Variants of a minibinder against protein GrpE

The target is protein GrpE from Hyphomicrobiales: MADEKNKSQNPDLEQRDINNPRDREALNRAADDFLKARKAEARAEVAEDEAEAAVDETANRIAMLEADNGELKDQLLRAAAEMENLRKRTQRDVQDARTYAVTNFARDMLSVSDNLRRALDAIPADALATDASLKSLADGVEMTERAMLQALERHGVKKLEPEGEKFDPNFHQAMFEVPNPDLPNNTVVQVVQDGYAIGDRVLRPAMVGVSKGGPKATADNGASEGNG

The starting minibinder is: SNAEPVLRFAKEQFSRYVKAARIMERDGLSAADRFRQLFNFIRGEFRQEARATGSPLSEREIEALADATASRVMDRAQ

A model of the two together, with the target as the first chain:
């Protein structure tokens, strides 16, 4: 709108003779304005390219940092899981070590308990009946044996009670067999030496005699009992 | 070539073997049955002890030691 008014109303501008000083000044000003506009466009294009490159570099850096963060998070989760598994195993290993240490000591103390019982069993019964000092000593030894076994029991040591039960090779050791037709085969009928366990672990098997129901199962029904 | 580990073991177990022999006698087992069962058990224990200690005893030597031990157990149990 405004440009056409400026061109038509200025007599100096309408004298378009290239030898006219006023026309030459107008052409020079127009050329200068043109060059300024071209320089401004060039600077604007360079600034836009640099801004776009800066945004791209920032986006790439963010993506790389996010990938690194994800990897570190995965490493932390894996390390935490490994530490928890180690904690659980270590707690179990410590408990097992405590049980194992007590187990060996308790096994040795069972030998001491056996010796106390052997000493008591060596005393003639008539000597106990007639000698009050000997009876007092024997009572003291028996109380000592009982106190030792009670101390072991407080640490989880239990005496096996195998009499009348089925023979179990995990907890019992058979020394001999006794004929007994009234019991199922391999029933524990005698205890030679007491056995002990701690938890589900045997400290010492019970030494036992086991029953046998007589000759192999063919003896009583197919042959007369007087075949003997 | 040394029987000492098995002989030491036998000394440690002797009272237990005597107790077993006395129980079997009280329960009415014959002397032959008591000896046979003691011998078989003691032989098994000596075999195991010889293996555990690396003792170079032959099976015949183990049987001779078990026989002698069972005999002494029977004598002591009387």

Every structure and outcome here is a computer prediction, with nothing measured in the lab.

Owing to the first swap, R16L in the binder's first helix, the complex is predicted to weaken sharply. Arg16 lies against the target's Gln193 and Met207, and with leucine there the binder has no reliable placement. The shorter side chain may give up contacts that this version of the interface needs. Arg16 stays.

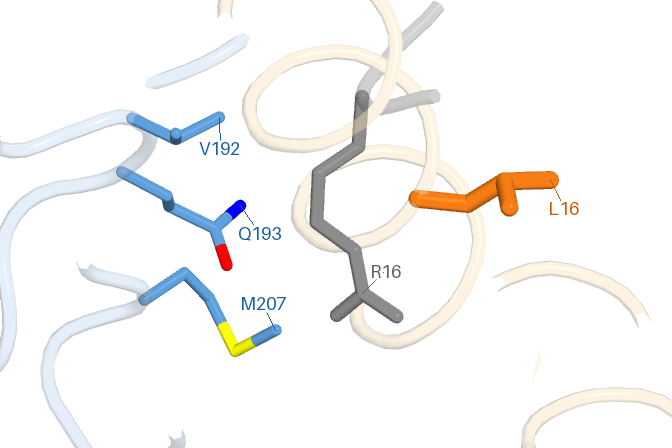
R16L overlaid on the earlier pose near Val192, Gln193 and Met207, with the old side chain gray, the new one orange and target residues blue. Dashes in these pictures mark polar contacts in a single prediction; the text follows the consensus of the predictions, so the two can differ.

Modelling M24L, also in the first helix, suggests much poorer binding than the start. Met24 rests on the target's Phe176, whereas the leucine variant finds no dependable pose. Both residues are hydrophobic, so the likely difference is shape: flexible, unbranched methionine may fit against the ring where leucine cannot. The swap is dropped.

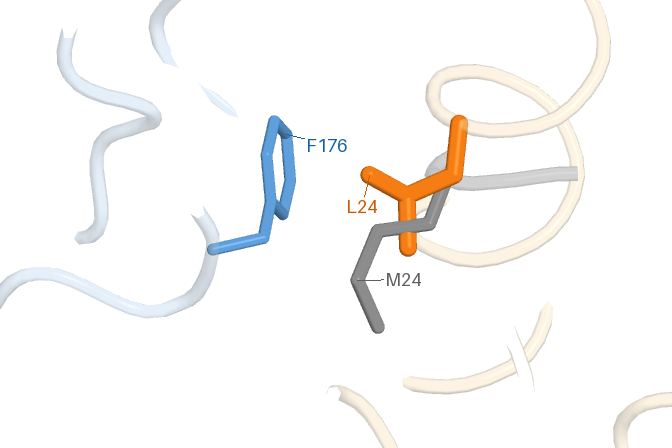
M24L beside the target's Phe176.

Between the starting design and its F41L variant, the better predicted binder is the start, by a wide margin. Phe41, in the second helix, covers the target's Gln173, Met175 and Met207. The variant cannot be docked with confidence, perhaps because leucine lacks the broad face that spans those residues.

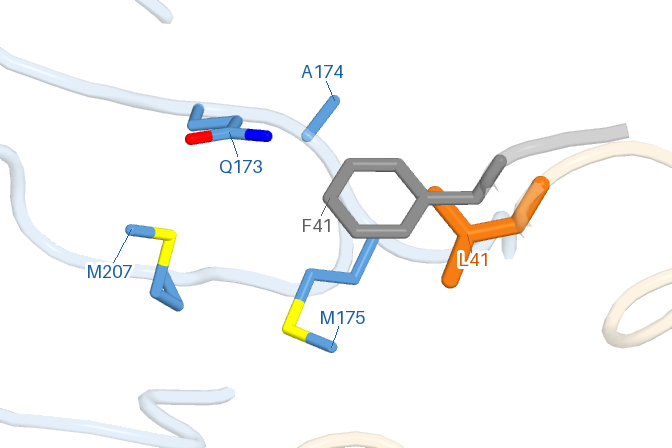
F41L with the target's Gln173, Ala174, Met175 and Met207.

The next step, Q37H in the second helix, falls far short of the start in predicted binding. Gln37 leans on the target's Phe176 and hydrogen-bonds to the backbone of its Glu177. Histidine leaves the pose uncertain, and its shorter, stiffer side chain may be unable to make that bond. Gln37 is kept.

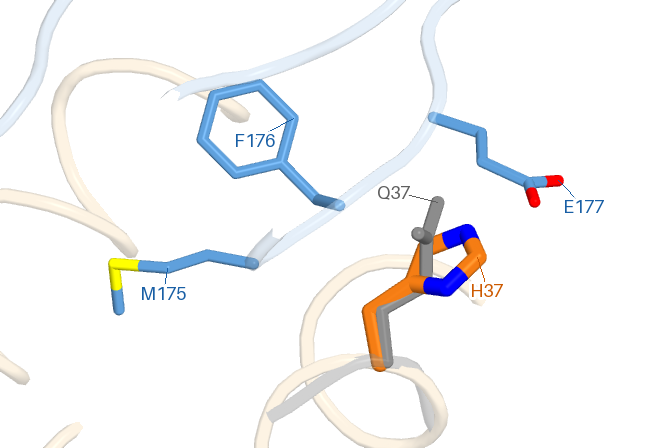
Q37H overlaid on the earlier pose, with the target's Met175, Phe176 and Glu177.

With R43K, the complex is expected to form about as readily as before. Neither arginine nor lysine at this second-helix position keeps a lasting contact with the target, and the charge is conserved. Elsewhere, the binder's Arg16 gains a salt bridge to target Asp114, but also nears the like charge of target Arg204 and leaves target Met207. These shifts bring no net advantage, and the start remains the best design so far.

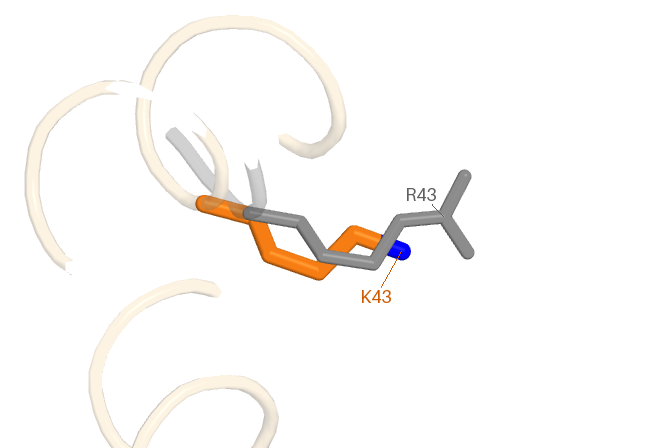
R43K, with no target residue near enough to show.

Owing to F41M, the modelled complex becomes much weaker. The ring that met the target's Gln173, Met175 and Met207 is gone, and no clear pose emerges. As with leucine, hydrophobic character alone seems too little to replace phenylalanine, which stays.

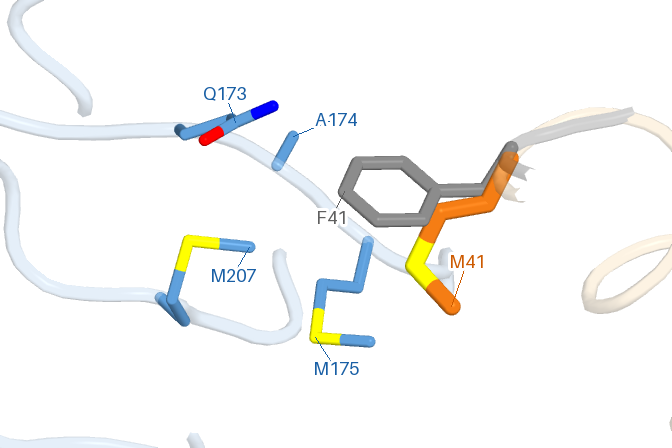
F41M overlaid on the earlier pose, with the target's Gln173, Ala174, Met175 and Met207.

Evaluating F41N points to far poorer predicted binding, and the swap is set aside. Asparagine puts a small polar amide where the ring lay against the target's methionines. The binder's placement is unresolved, plausibly because both bulk and nonpolar surface are lost.

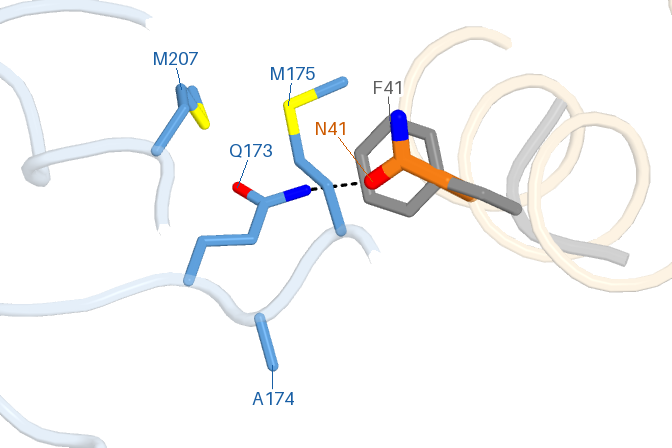
F41N with the target's Gln173, Ala174, Met175 and Met207.

Of the start and its D27N variant, the variant is predicted to bind far better. Asp27, late in the first helix, hydrogen-bonds to the target's Gln190, while Asn27 settles against the target's Val178 instead. The binder's Arg26 also loses its bond to Gln190. Asparagine keeps the size of aspartate without the charge, so it is probably easier to bury beside a nonpolar side chain, and that may outweigh the lost bonds. This variant becomes the best design so far.

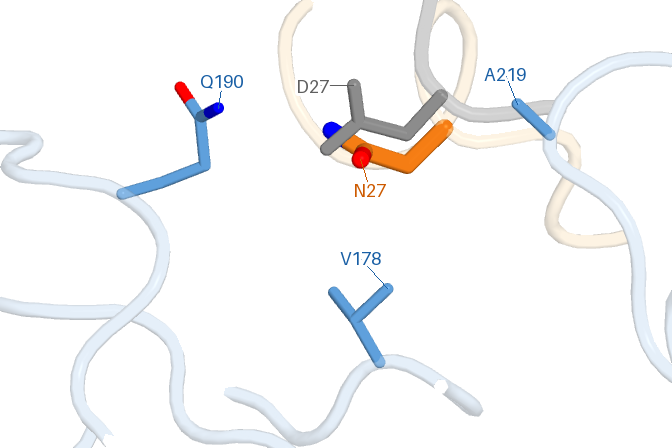
D27N with the target's Val178, Gln190 and Ala219.

Set against that design, F41D does far worse in the prediction and is discarded. The ring's packing gives way to a binder with no trustworthy pose. A carboxylate is likely costly to bury near the target's Met175, and aspartate, like the other replacements here, lacks an aromatic face.

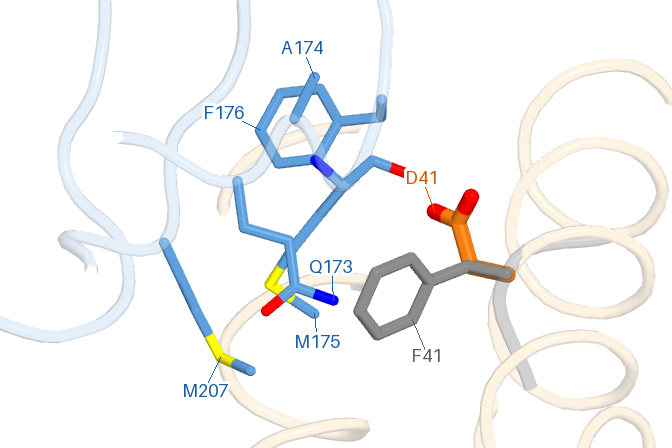
F41D overlaid on the earlier pose, with the target's Gln173, Ala174, Met175, Phe176 and Met207.

With Q37H, now made alongside Asn27, the complex is expected to form less readily. His37 still touches the target's Phe176 but lacks glutamine's bond to the Glu177 backbone. The pose shifts, parting binder Ala20 from target Phe176 and binder Leu29 from target Pro179. This suggests that the backbone bond helps hold the binder in register, and Gln37 stays.

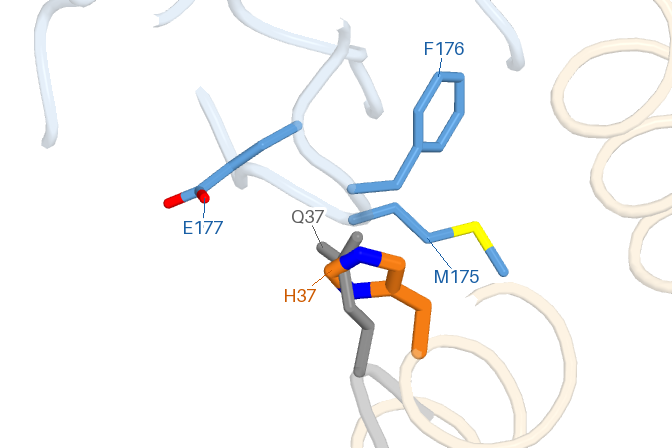
Q37H with the target's Met175, Phe176 and Glu177.

Owing to Q37L, predicted binding drops steeply from the best design so far. Leucine could in principle lie against the target's Phe176, but its side chain cannot hydrogen-bond to the neighbouring Glu177 backbone, and the variant has no convincing placement. Both replacements of Gln37 therefore point to that bond, and neither is kept.

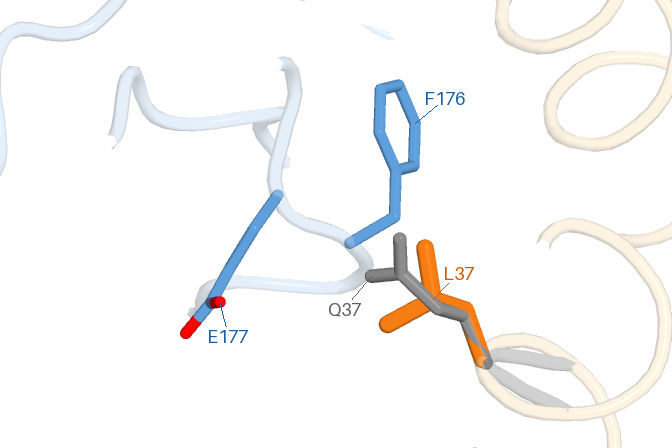
Q37L overlaid on the earlier pose, with the target's Phe176 and Glu177.

Modelling R16L, this time alongside Asn27, suggests better binding. Arg16 hydrogen-bonds to the target's Gln193 and lies against it and Met207. Leu16 stays in touch with Gln193 and reaches the target's Met175 and Val192, although the binder's Ala20 loses contact with Val192. Leucine seems to suit this nonpolar patch. The same swap was very damaging in the start, so its benefit depends on Asn27, which may steady the pose enough for the new packing to count. Both swaps are carried forward.

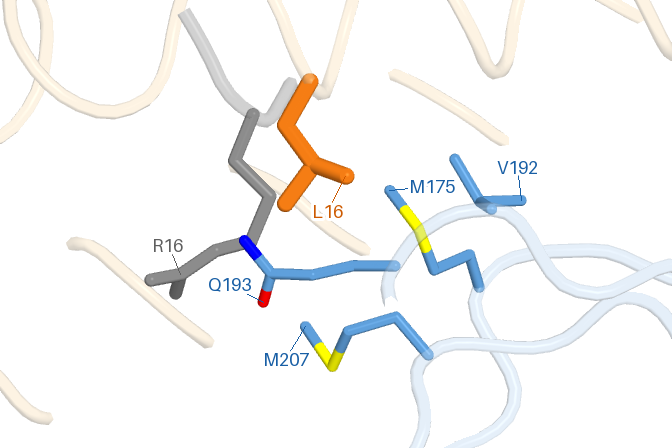
R16L with the target's Met175, Val192, Gln193 and Met207.

Between the best design so far and its S15E variant, neither is clearly the better predicted binder. Ser15, in the first helix, only grazes the target's Arg118, and the longer glutamate lies against it. Despite the opposite charges, no salt bridge appears, and the added contact may be too peripheral to matter. Ser15 is retained.

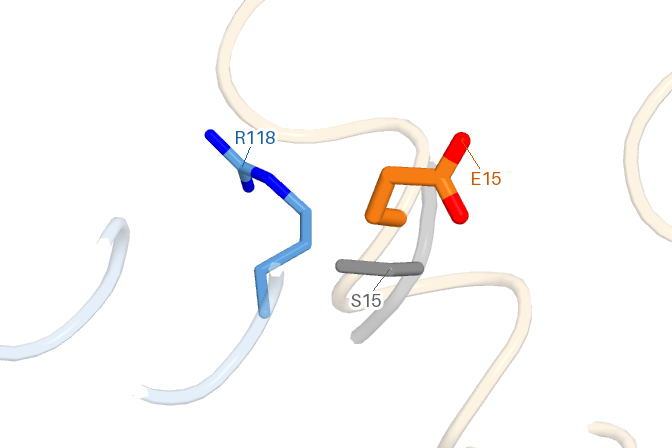
S15E beside the target's Arg118.

The M24F step ranks far below the best design so far in predicted binding. Phe24 meets the target's Phe176 as methionine does, but binder Leu16 loses target Met175 and binder Ala20 loses Phe176. The rigid ring may prop the helix away from the surface. Together with the leucine result, this argues for a slender, adaptable side chain, and Met24 stays.

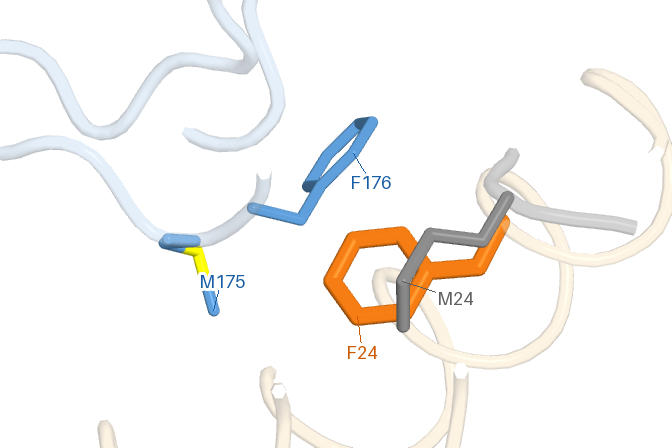
M24F with the target's Met175 and Phe176.

With L29Y, in the loop between the binder's first two helices, the complex is expected to form less readily. Leu29 touches the target's Val178. Tyrosine spreads across the target's Glu177, Val178 and Pro179 and hydrogen-bonds to the backbone of Glu177 and Val178. These added contacts do not explain the decline. Leu29 is kept.

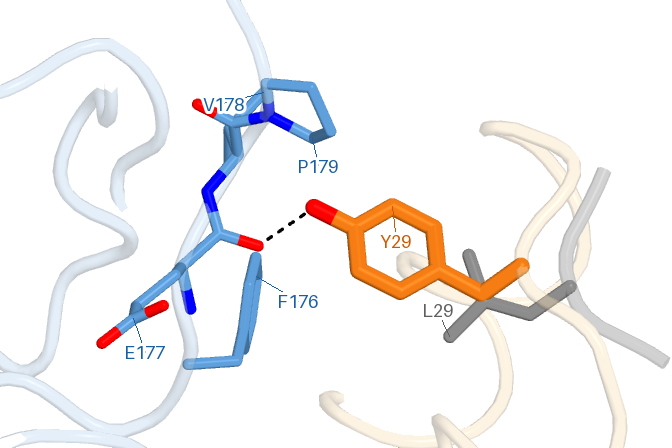
L29Y with the target's Phe176, Glu177, Val178 and Pro179.

The best design overall carries D27N and R16L, has a confidently modelled interface and is predicted to bind far better than the start: SNAEPVLRFAKEQFSLYVKAARIMERNGLSAADRFRQLFNFIRGEFRQEARATGSPLSEREIEALADATASRVMDRAQ

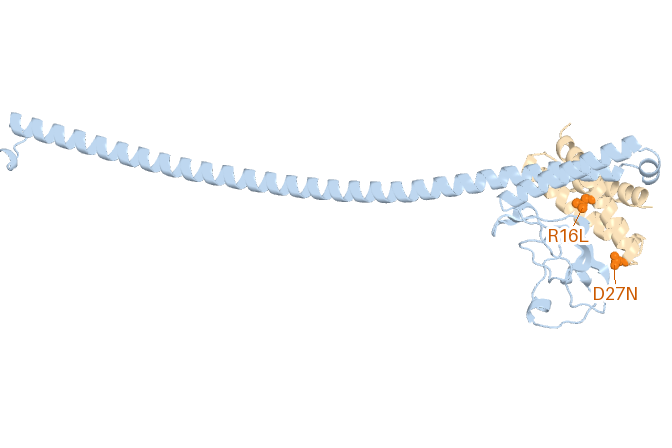
The whole final complex, with the target pale blue, the binder pale orange and the side chains that differ from the start as orange spheres.

The predictions favor a binder that covers the target's strand residues Phe176, Val178 and Val192, and the adjoining loop residue Met175, with closely fitted, mostly nonpolar side chains. On the binder's first helix, that means neutral asparagine at 27, flexible methionine at 24 and, once Asn27 is present, leucine at 16. On the second helix, they favor glutamine at 37 to bond with the target's Glu177 backbone, and phenylalanine at 41 against the target's Gln173, Ala174 and Met175. In the binder's loop, leucine at 29 is preferred to tyrosine.

Other binder residues take part but were never varied. Ala20 and Ile23 add packing around target Phe176, Lys19 bonds to the backbone of target Val192, and the backbone of Glu12 bonds to target Arg118.

The predictions argue against aspartate at binder position 27, branched or aromatic replacements at 24, smaller nonaromatic residues at 41 and swaps that give up the backbone bond at 37. Extra contacts alone do not ensure better predicted binding, and a swap rejected in one design can be worth retesting after the interface changes elsewhere.